Q: The target is a KTSC domain-containing protein: MPLASTPASLSAAQARAESIGYLALAYTGKRLLLQIRHSATGHYIGTADDDGPVSRESVEYFRSHQAANHALTTGRWQQRLEP

The starting binder is a nanobody: QVQLQESGGGLVQPGSSLRLSCAASGFTFDKYAMHWVRQAPGKGPEWVSIIMANGSITNYATSVKGRFSISRDNPSKTLYLQMNSLRPEDSAVYYCARGLSRYEIFIDPHEFAKYRGQGTQVTVSS

Co-folded model of the target and the binder:
Amino acid sequence: MPLASTPASLSAAQARAESIGYLALAYTGKRLLLQIRHSATGHYIGTADDDGPVSRESVEYFRSHQAANHALTTGRWQQRLEP
Amino acid sequence: QVQLQESGGGLVQPGSSLRLSCAASGFTFDKYAMHWVRQAPGKGPEWVSIIMANGSITNYATSVKGRFSISRDNPSKTLYLQMNSLRPEDSAVYYCARGLSRYEIFIDPHEFAKYRGQGTQVTVSS
């Protein structure tokens, strides 16, 4: 039986399959596409809305946009499970 | 410039309650998510709670869920943390911190020092 989901409720695996931020959805209810973000600490896989950053989804920080993008497209990154 | 000032800490016995306040100025308070973060001696910062800019969504670390309650009063530009059933392991300096947006749910470690107050000490001991 497939799990009935609302816009605000997906598993981490389901969110990754749809290329959306698991934490962003779980903690804000927003379905936001994964993208490469940058902070003073480094590059990360995260989400943002029109107001600014929303979530950091990857455990890893990456030294460049290209490294983060490679991790995103190959799936070689760890999903954070809490804020 | 962003200014945050925590208050309400103190020395209390286990099982006591405290209410922390955070007075904000120098920015549009209702446009930012706000956080409480605590730091015990010799430990890194530990996220405690978050509240969204309009107060609509709150979340808590597992260690405090059910005992602590975050709230905000946007007209008075004040953030609160009600702490009930305090335990010795809750002893720490408590900081309020501003997020970078309305819905930000993480605080980048490098940005934490820029958008926080000086902290208020909470000590729970018998």
């Amino acid at each position: 039986m497939p799990l009935a989901s609302t816009p605000a409720s997906l598993s981490a695996a389901q969110a990754r399959a749809e290329s959306i931020g698991y934490l962003a959805l779980a903690y804000t209810g927003k379905r936001l596409l994964l993208q490469i973000r940058h902070s003073a600490t480094g590059h990360y896989i995260g989400t943002a809305d029109d107001d600014g950053p929303v979530s950091r989804e990857s455990v890893e920080y990456f030294r460049s946009h290209q490294a983060a993008n490679h991790a995103l497209t190959t799936g070689r990154w760890q999903q954070r499970l809490e804020p | 410039q962003v200014q945050l000032q925590e208050s309400g800490g103190g020395l209390v016995q286990p099982g006591s309650s405290l209410r922390l306040s955070c007075a904000a100025s120098g920015f549009t308070f209702d446009k930012y998510a706000m956080h409480w973060v605590r730091q015990a001696p010799g430990k890194g910062p530990e996220w405690v709670s978050i509240i969204m800019a309009n107060g609509s969504i709150t979340n808590y670390a597992t260690s405090v869920k059910g005992r602590f309650s975050i709230s905000r009063d946007n007209p008075s530009k004040t953030l609160y943390l009600q702490m009930n059933s305090l335990r010795p392991e809750d002893s720490a300096v408590y900081y309020c911190a501003r997020g970078l947006s309305r819905y930000e749910i993480f605080i980048d470690p490098h940005e934490f020092a820029k958008y926080r107050g000086q902290g208020t000490q909470v000590t729970v001991s018998s």

Where do they meet?

A: The binder's CDR3 lies along the target's P53 to R56 strand and reaches S39, T41, Y44 and Y61, while its CDR2 meets the target helix bearing Y27 and T28. Numbering is sequential along each chain, not by an antibody scheme. None of these binders has been made or assayed; structures and outcomes alike are predictions.

Q: Trial 1 is L to K at position 100, in CDR3. What happens?

A: Predicted affinity rises, and this becomes the template, the best design so far, on which further substitutions are made. Lysine rests against target P53 as leucine does. The benefit may be indirect: binder E111 gains a hydrogen bond to the backbone of target A40, and binder E104 reaches target V54.

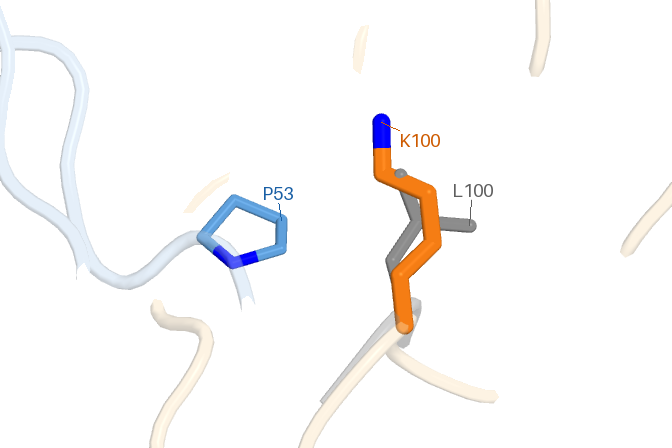
L to K at position 100 beside target P53, with the old side chain gray, the new one orange and the target blue. Each close-up shows one of several predicted models, with close polar atoms joined by dashes; the description keeps to bonds found in a majority of the models.

Q: Trial 2 is F to L at position 106, further along CDR3. How does it fare?

A: It is a far poorer predicted binder, so phenylalanine stays. The ring lies against target Y44, S55 and R56, whereas leucine finds no lasting contact. This surface seems to suit a broad, flat side chain.

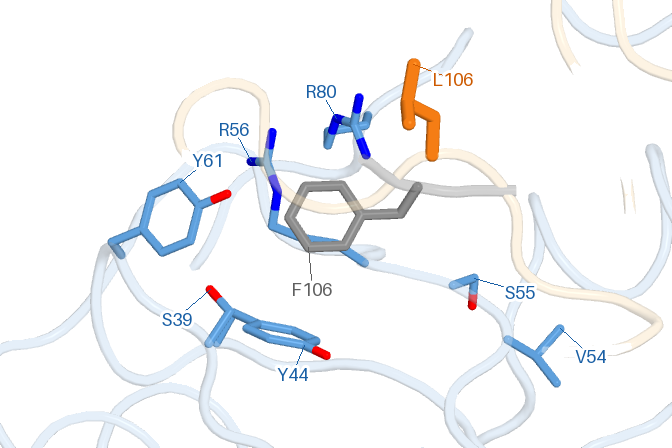
F to L at position 106, with target Y44, S55 and R56.

Q: And its neighbor in trial 3, I to S at position 105?

A: Predicted affinity falls sharply, and the template is unchanged. Serine keeps the backbone hydrogen bond with target V54 but loses isoleucine's contacts with target L23, Y27 and S55. Backbone pairing apparently cannot replace hydrophobic bulk between helix and strand.

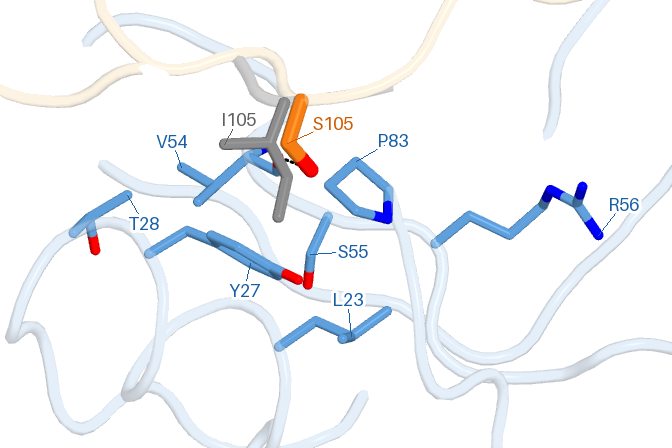
I to S at position 105, with target L23, Y27, V54 and S55.

Q: What about trial 4, D to T at position 108 in CDR3?

A: It is predicted to be strongly deleterious and is dropped. Aspartate hydrogen-bonds to target S39, T41 and Y61, which threonine only grazes, probably because its branched side chain cannot bridge their hydroxyls. The binder also shifts, losing contact with target T28 and hydrogen bonds to target Y27 and E82.

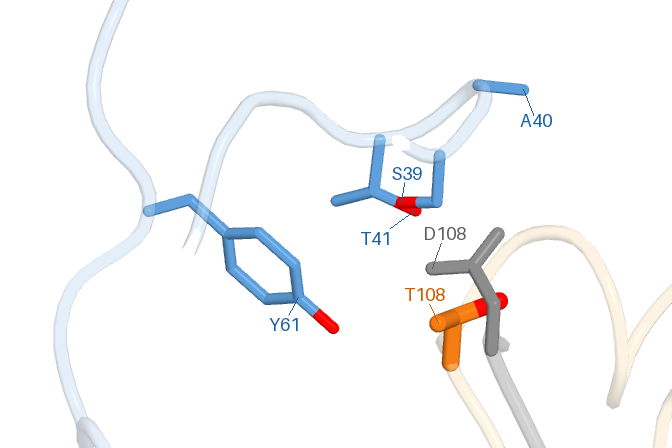
D to T at position 108, with target S39, T41 and Y61.

Q: Trial 5 puts a larger residue there, D to Y at position 108. What follows?

A: Predicted affinity again falls steeply, so aspartate remains. Tyrosine touches target S39 and hydrogen-bonds to target Y44, but gives up aspartate's whole network of hydrogen bonds. The new contacts do not seem to compensate.

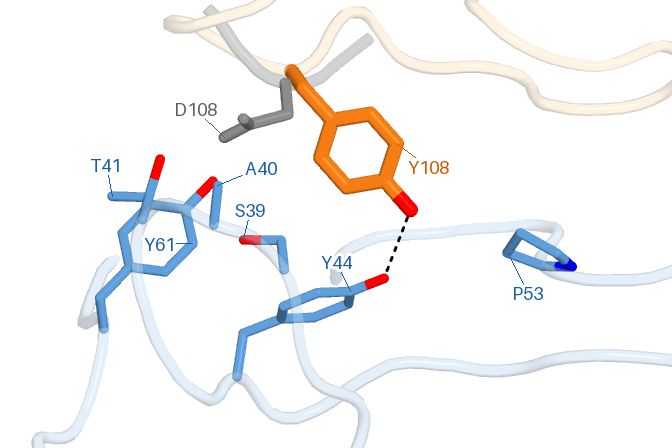
D to Y at position 108, with target S39, T41, Y44 and Y61.

Q: Trial 6 is G to P at position 99, near the base of CDR3. What does that do?

A: It is predicted to be beneficial and joins K100 in the template. Neither residue holds a contact with the target, but the binder settles differently: its H35, W47 and I50 now meet target P83, E82 and Y27, respectively. Proline restricts the backbone and may favor this arrangement. The links to target T28, Y27 and E82 lost in trials 4 and 5 go here too, so their loss alone is unlikely to explain those results.

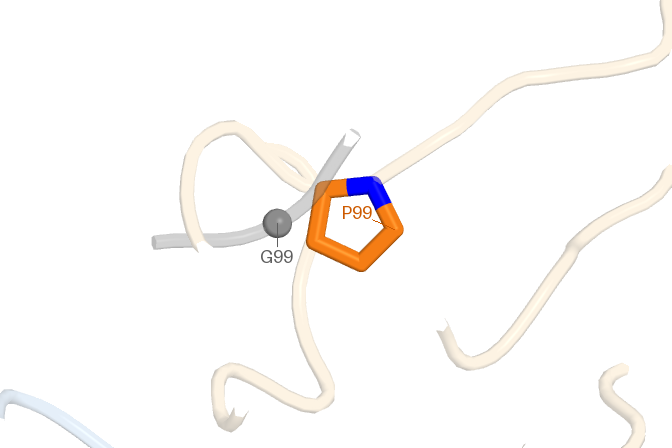
G to P at position 99, with no target residue near enough to draw.

Q: Trial 7 pairs Y to L at position 103 with D to Q at position 108, both in CDR3. What is the result?

A: The pair is predicted to be neutral and is not kept. Leucine touches target D51 just as tyrosine does. Glutamine keeps the hydrogen bond to target Y61, though not those to S39 and T41. A flexible amide may partly stand in for aspartate, but the substitutions could also offset each other.

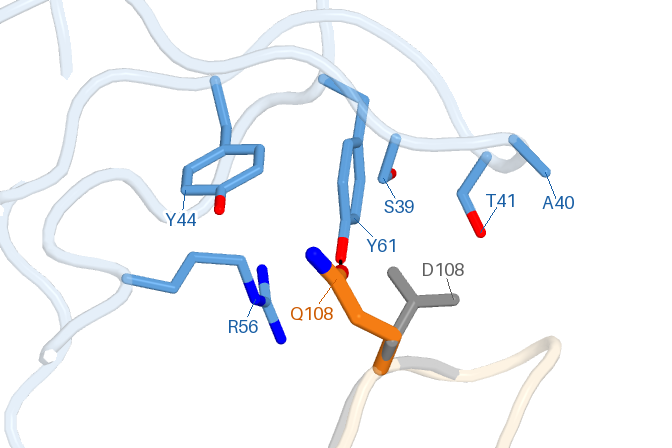
D to Q at position 108, with target S39, T41 and Y61.

Q: And trial 8, Y to H at position 103 with E to Q at position 104?

A: This is a better predicted binder, and both enter the template. Histidine stays against target D51 and adds a hydrogen bond to target D49. Glutamine keeps the contact with target P53 and adds a backbone hydrogen bond there, while binder R102 gains a salt bridge to target D51. A hydrogen-bond donor and less negative charge plausibly suit this acidic patch, though neither substitution can be credited alone.

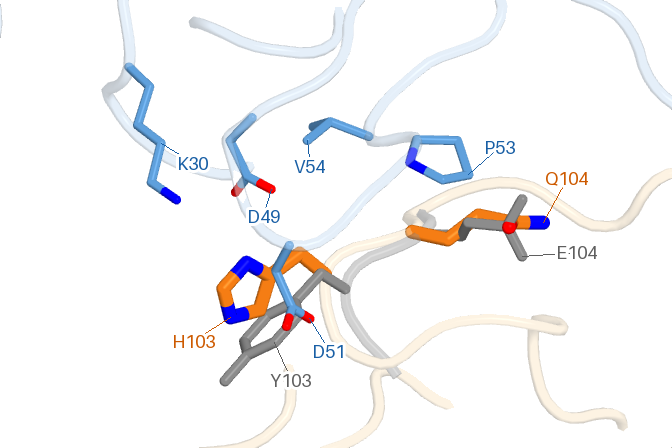
Y to H at position 103 and E to Q at position 104, with target D49, D51 and P53.

Q: Trial 9 is H to G at position 110, late in CDR3. What changes?

A: Predicted affinity holds about level, and the template stands. Histidine's side-chain contacts with target A40 and T41 disappear, but the backbone hydrogen bond to T41 survives. The ring appears dispensable.

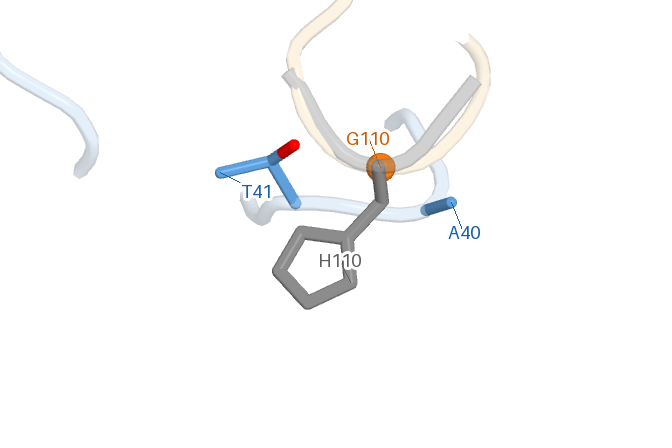
H to G at position 110, with target A40 and T41.

Q: Trial 10 repeats F to L at position 106 on the current template. How does it go?

A: Predicted affinity falls a long way, so it is discarded. This time leucine does reach target Y44, S55 and R56, and pairs with the backbone of V54. It lacks the ring's close fit against target P53 and V54, however, which suggests that partial coverage is not enough.

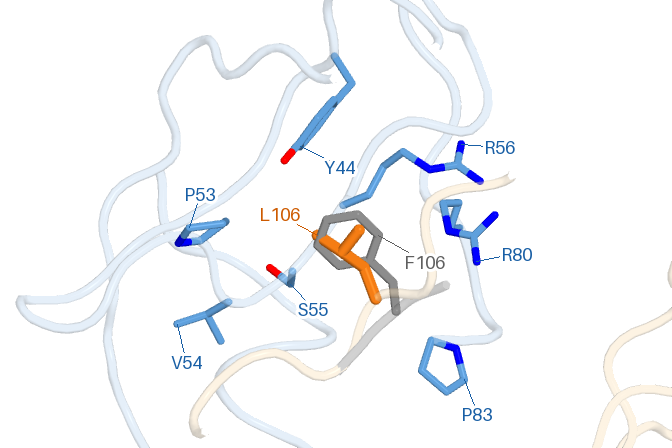
F to L at position 106, with target Y44 and P53 to R56.

Q: What of trial 11, M to L at position 52 in CDR2?

A: The substitution is predicted to be neutral, and methionine stays. Both side chains lean on target Y27, so either hydrophobic shape seems to serve.

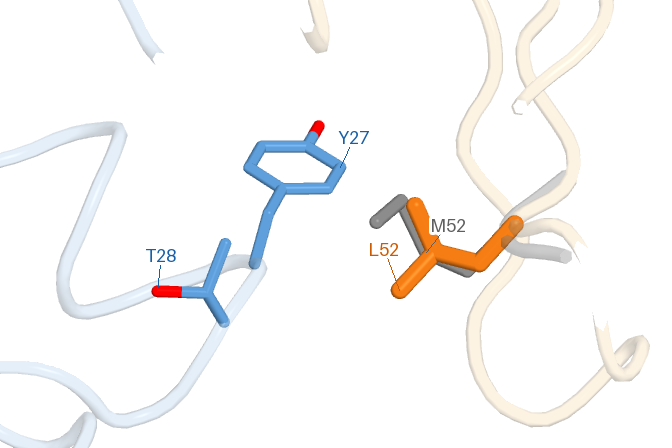
M to L at position 52, with target Y27 and T28.

Q: Trial 12 combines Q to Y at position 104 and F to I at position 106. What comes of it?

A: A much poorer predicted binder, which is set aside. Tyrosine lies along target P53 to S55 but lacks glutamine's backbone hydrogen bond. Isoleucine keeps target S55 and R56 and reaches P83, but loses Y44, P53 and V54. The salt bridge from binder R102 also breaks. Losing the ring at 106 fits the earlier trials, although tyrosine may contribute.

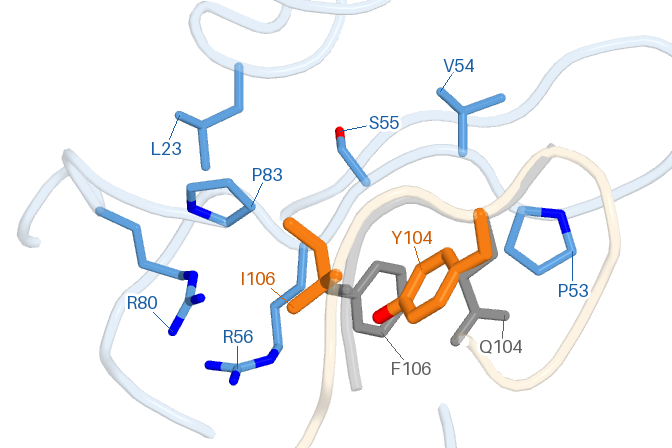
Q to Y at position 104 and F to I at position 106, with target P53 to R56 and P83.

Q: How about trial 13, P to F at position 109 in CDR3?

A: There is little change in predicted affinity, and proline is retained. Its contact with target Y61 goes, and phenylalanine forms no stable replacement. Binder D108 also loses its hydrogen bond to Y61, so that particular bond may be expendable.

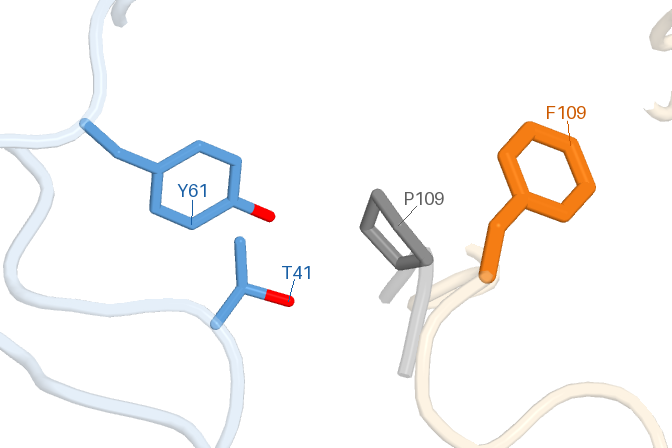
P to F at position 109, with target T41 and Y61.

Q: Trial 14 makes I to D at position 107 and D to P at position 108. What is the effect?

A: Together they are predicted to be highly deleterious, and neither is kept. Position 107 goes from no lasting contact to merely brushing target P83. Proline has no polar side chain and loses the hydrogen bonds to target S39, T41 and Y61. That is a likely cause, but the relocated charge or a constrained loop could also matter.

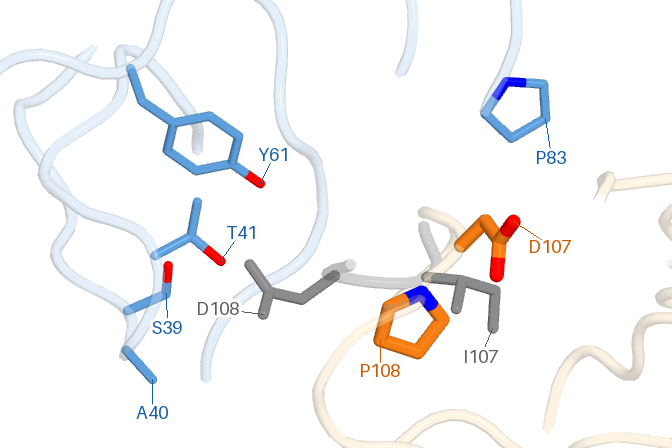
I to D at position 107 and D to P at position 108, with target S39, T41, Y61 and P83.

Q: And trial 15, I to S at position 50 in CDR2?

A: Predicted affinity falls heavily, leaving the template as it is. Isoleucine spans target Y27 and P83, and the small, polar serine holds neither. Binder M52 also loses its contact with Y27, binder N59 its hydrogen bond there, and binder H35 its contact with P83. Isoleucine probably supports this whole cluster.

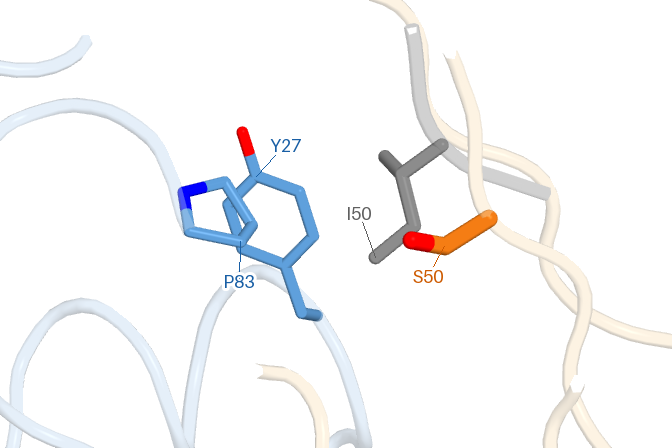
I to S at position 50, with target Y27 and P83.

Q: Trial 16 has S to G at position 101 and H to E at position 110, both in CDR3. How do they fare?

A: They are predicted to be neutral and are not carried forward. Glycine gives up serine's contact with target P53. Glutamate still sits against target A40 and T41 and keeps the backbone hydrogen bond to T41, consistent with a tolerant position 110.

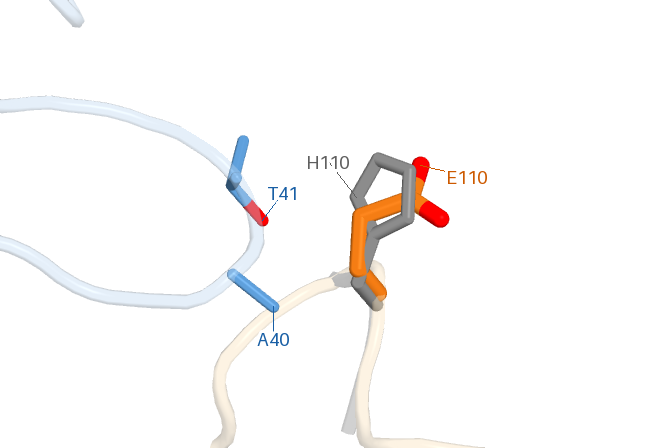
H to E at position 110, with target A40 and T41.

Q: Which design is best overall?

A: The template from trial 8, a far better predicted binder than the start. It carries G to P at position 99, L to K at 100, Y to H at 103 and E to Q at 104.

Its sequence is: QVQLQESGGGLVQPGSSLRLSCAASGFTFDKYAMHWVRQAPGKGPEWVSIIMANGSITNYATSVKGRFSISRDNPSKTLYLQMNSLRPEDSAVYYCARPKSRHQIFIDPHEFAKYRGQGTQVTVSS

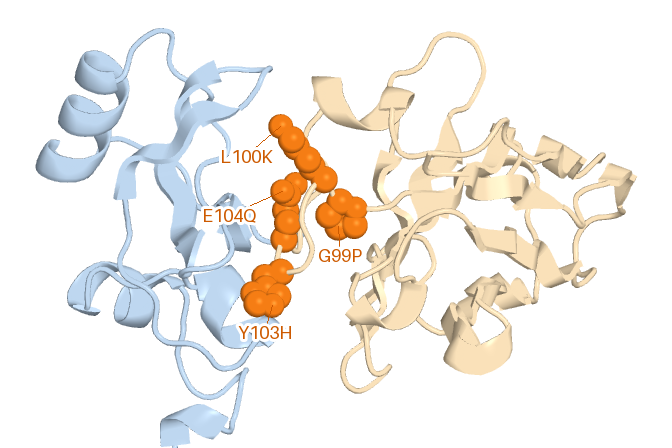
The final complex, with the target pale blue, the binder pale orange and the side chains that differ from the start as orange spheres.

Q: What does this target want from a binder?

A: The predictions favor a hydrophobic center: binder I105 against target L23 and Y27, an aromatic F106 across target Y44 and the P53 to R56 strand, and binder I50 between target Y27 and P83. Beside it, they favor a hydrogen-bond acceptor such as binder D108 facing target S39, T41 and Y61, and binder H103 with Q104 near the target's acidic D49 and D51. Binder P99 and K100 seem to help indirectly, while positions 52, 109 and 110 tolerate the replacements tried.

They argue against small polar residues at binder positions 50 and 105, aliphatic ones at 106, and any at 108 that abandon aspartate's hydrogen bonds altogether.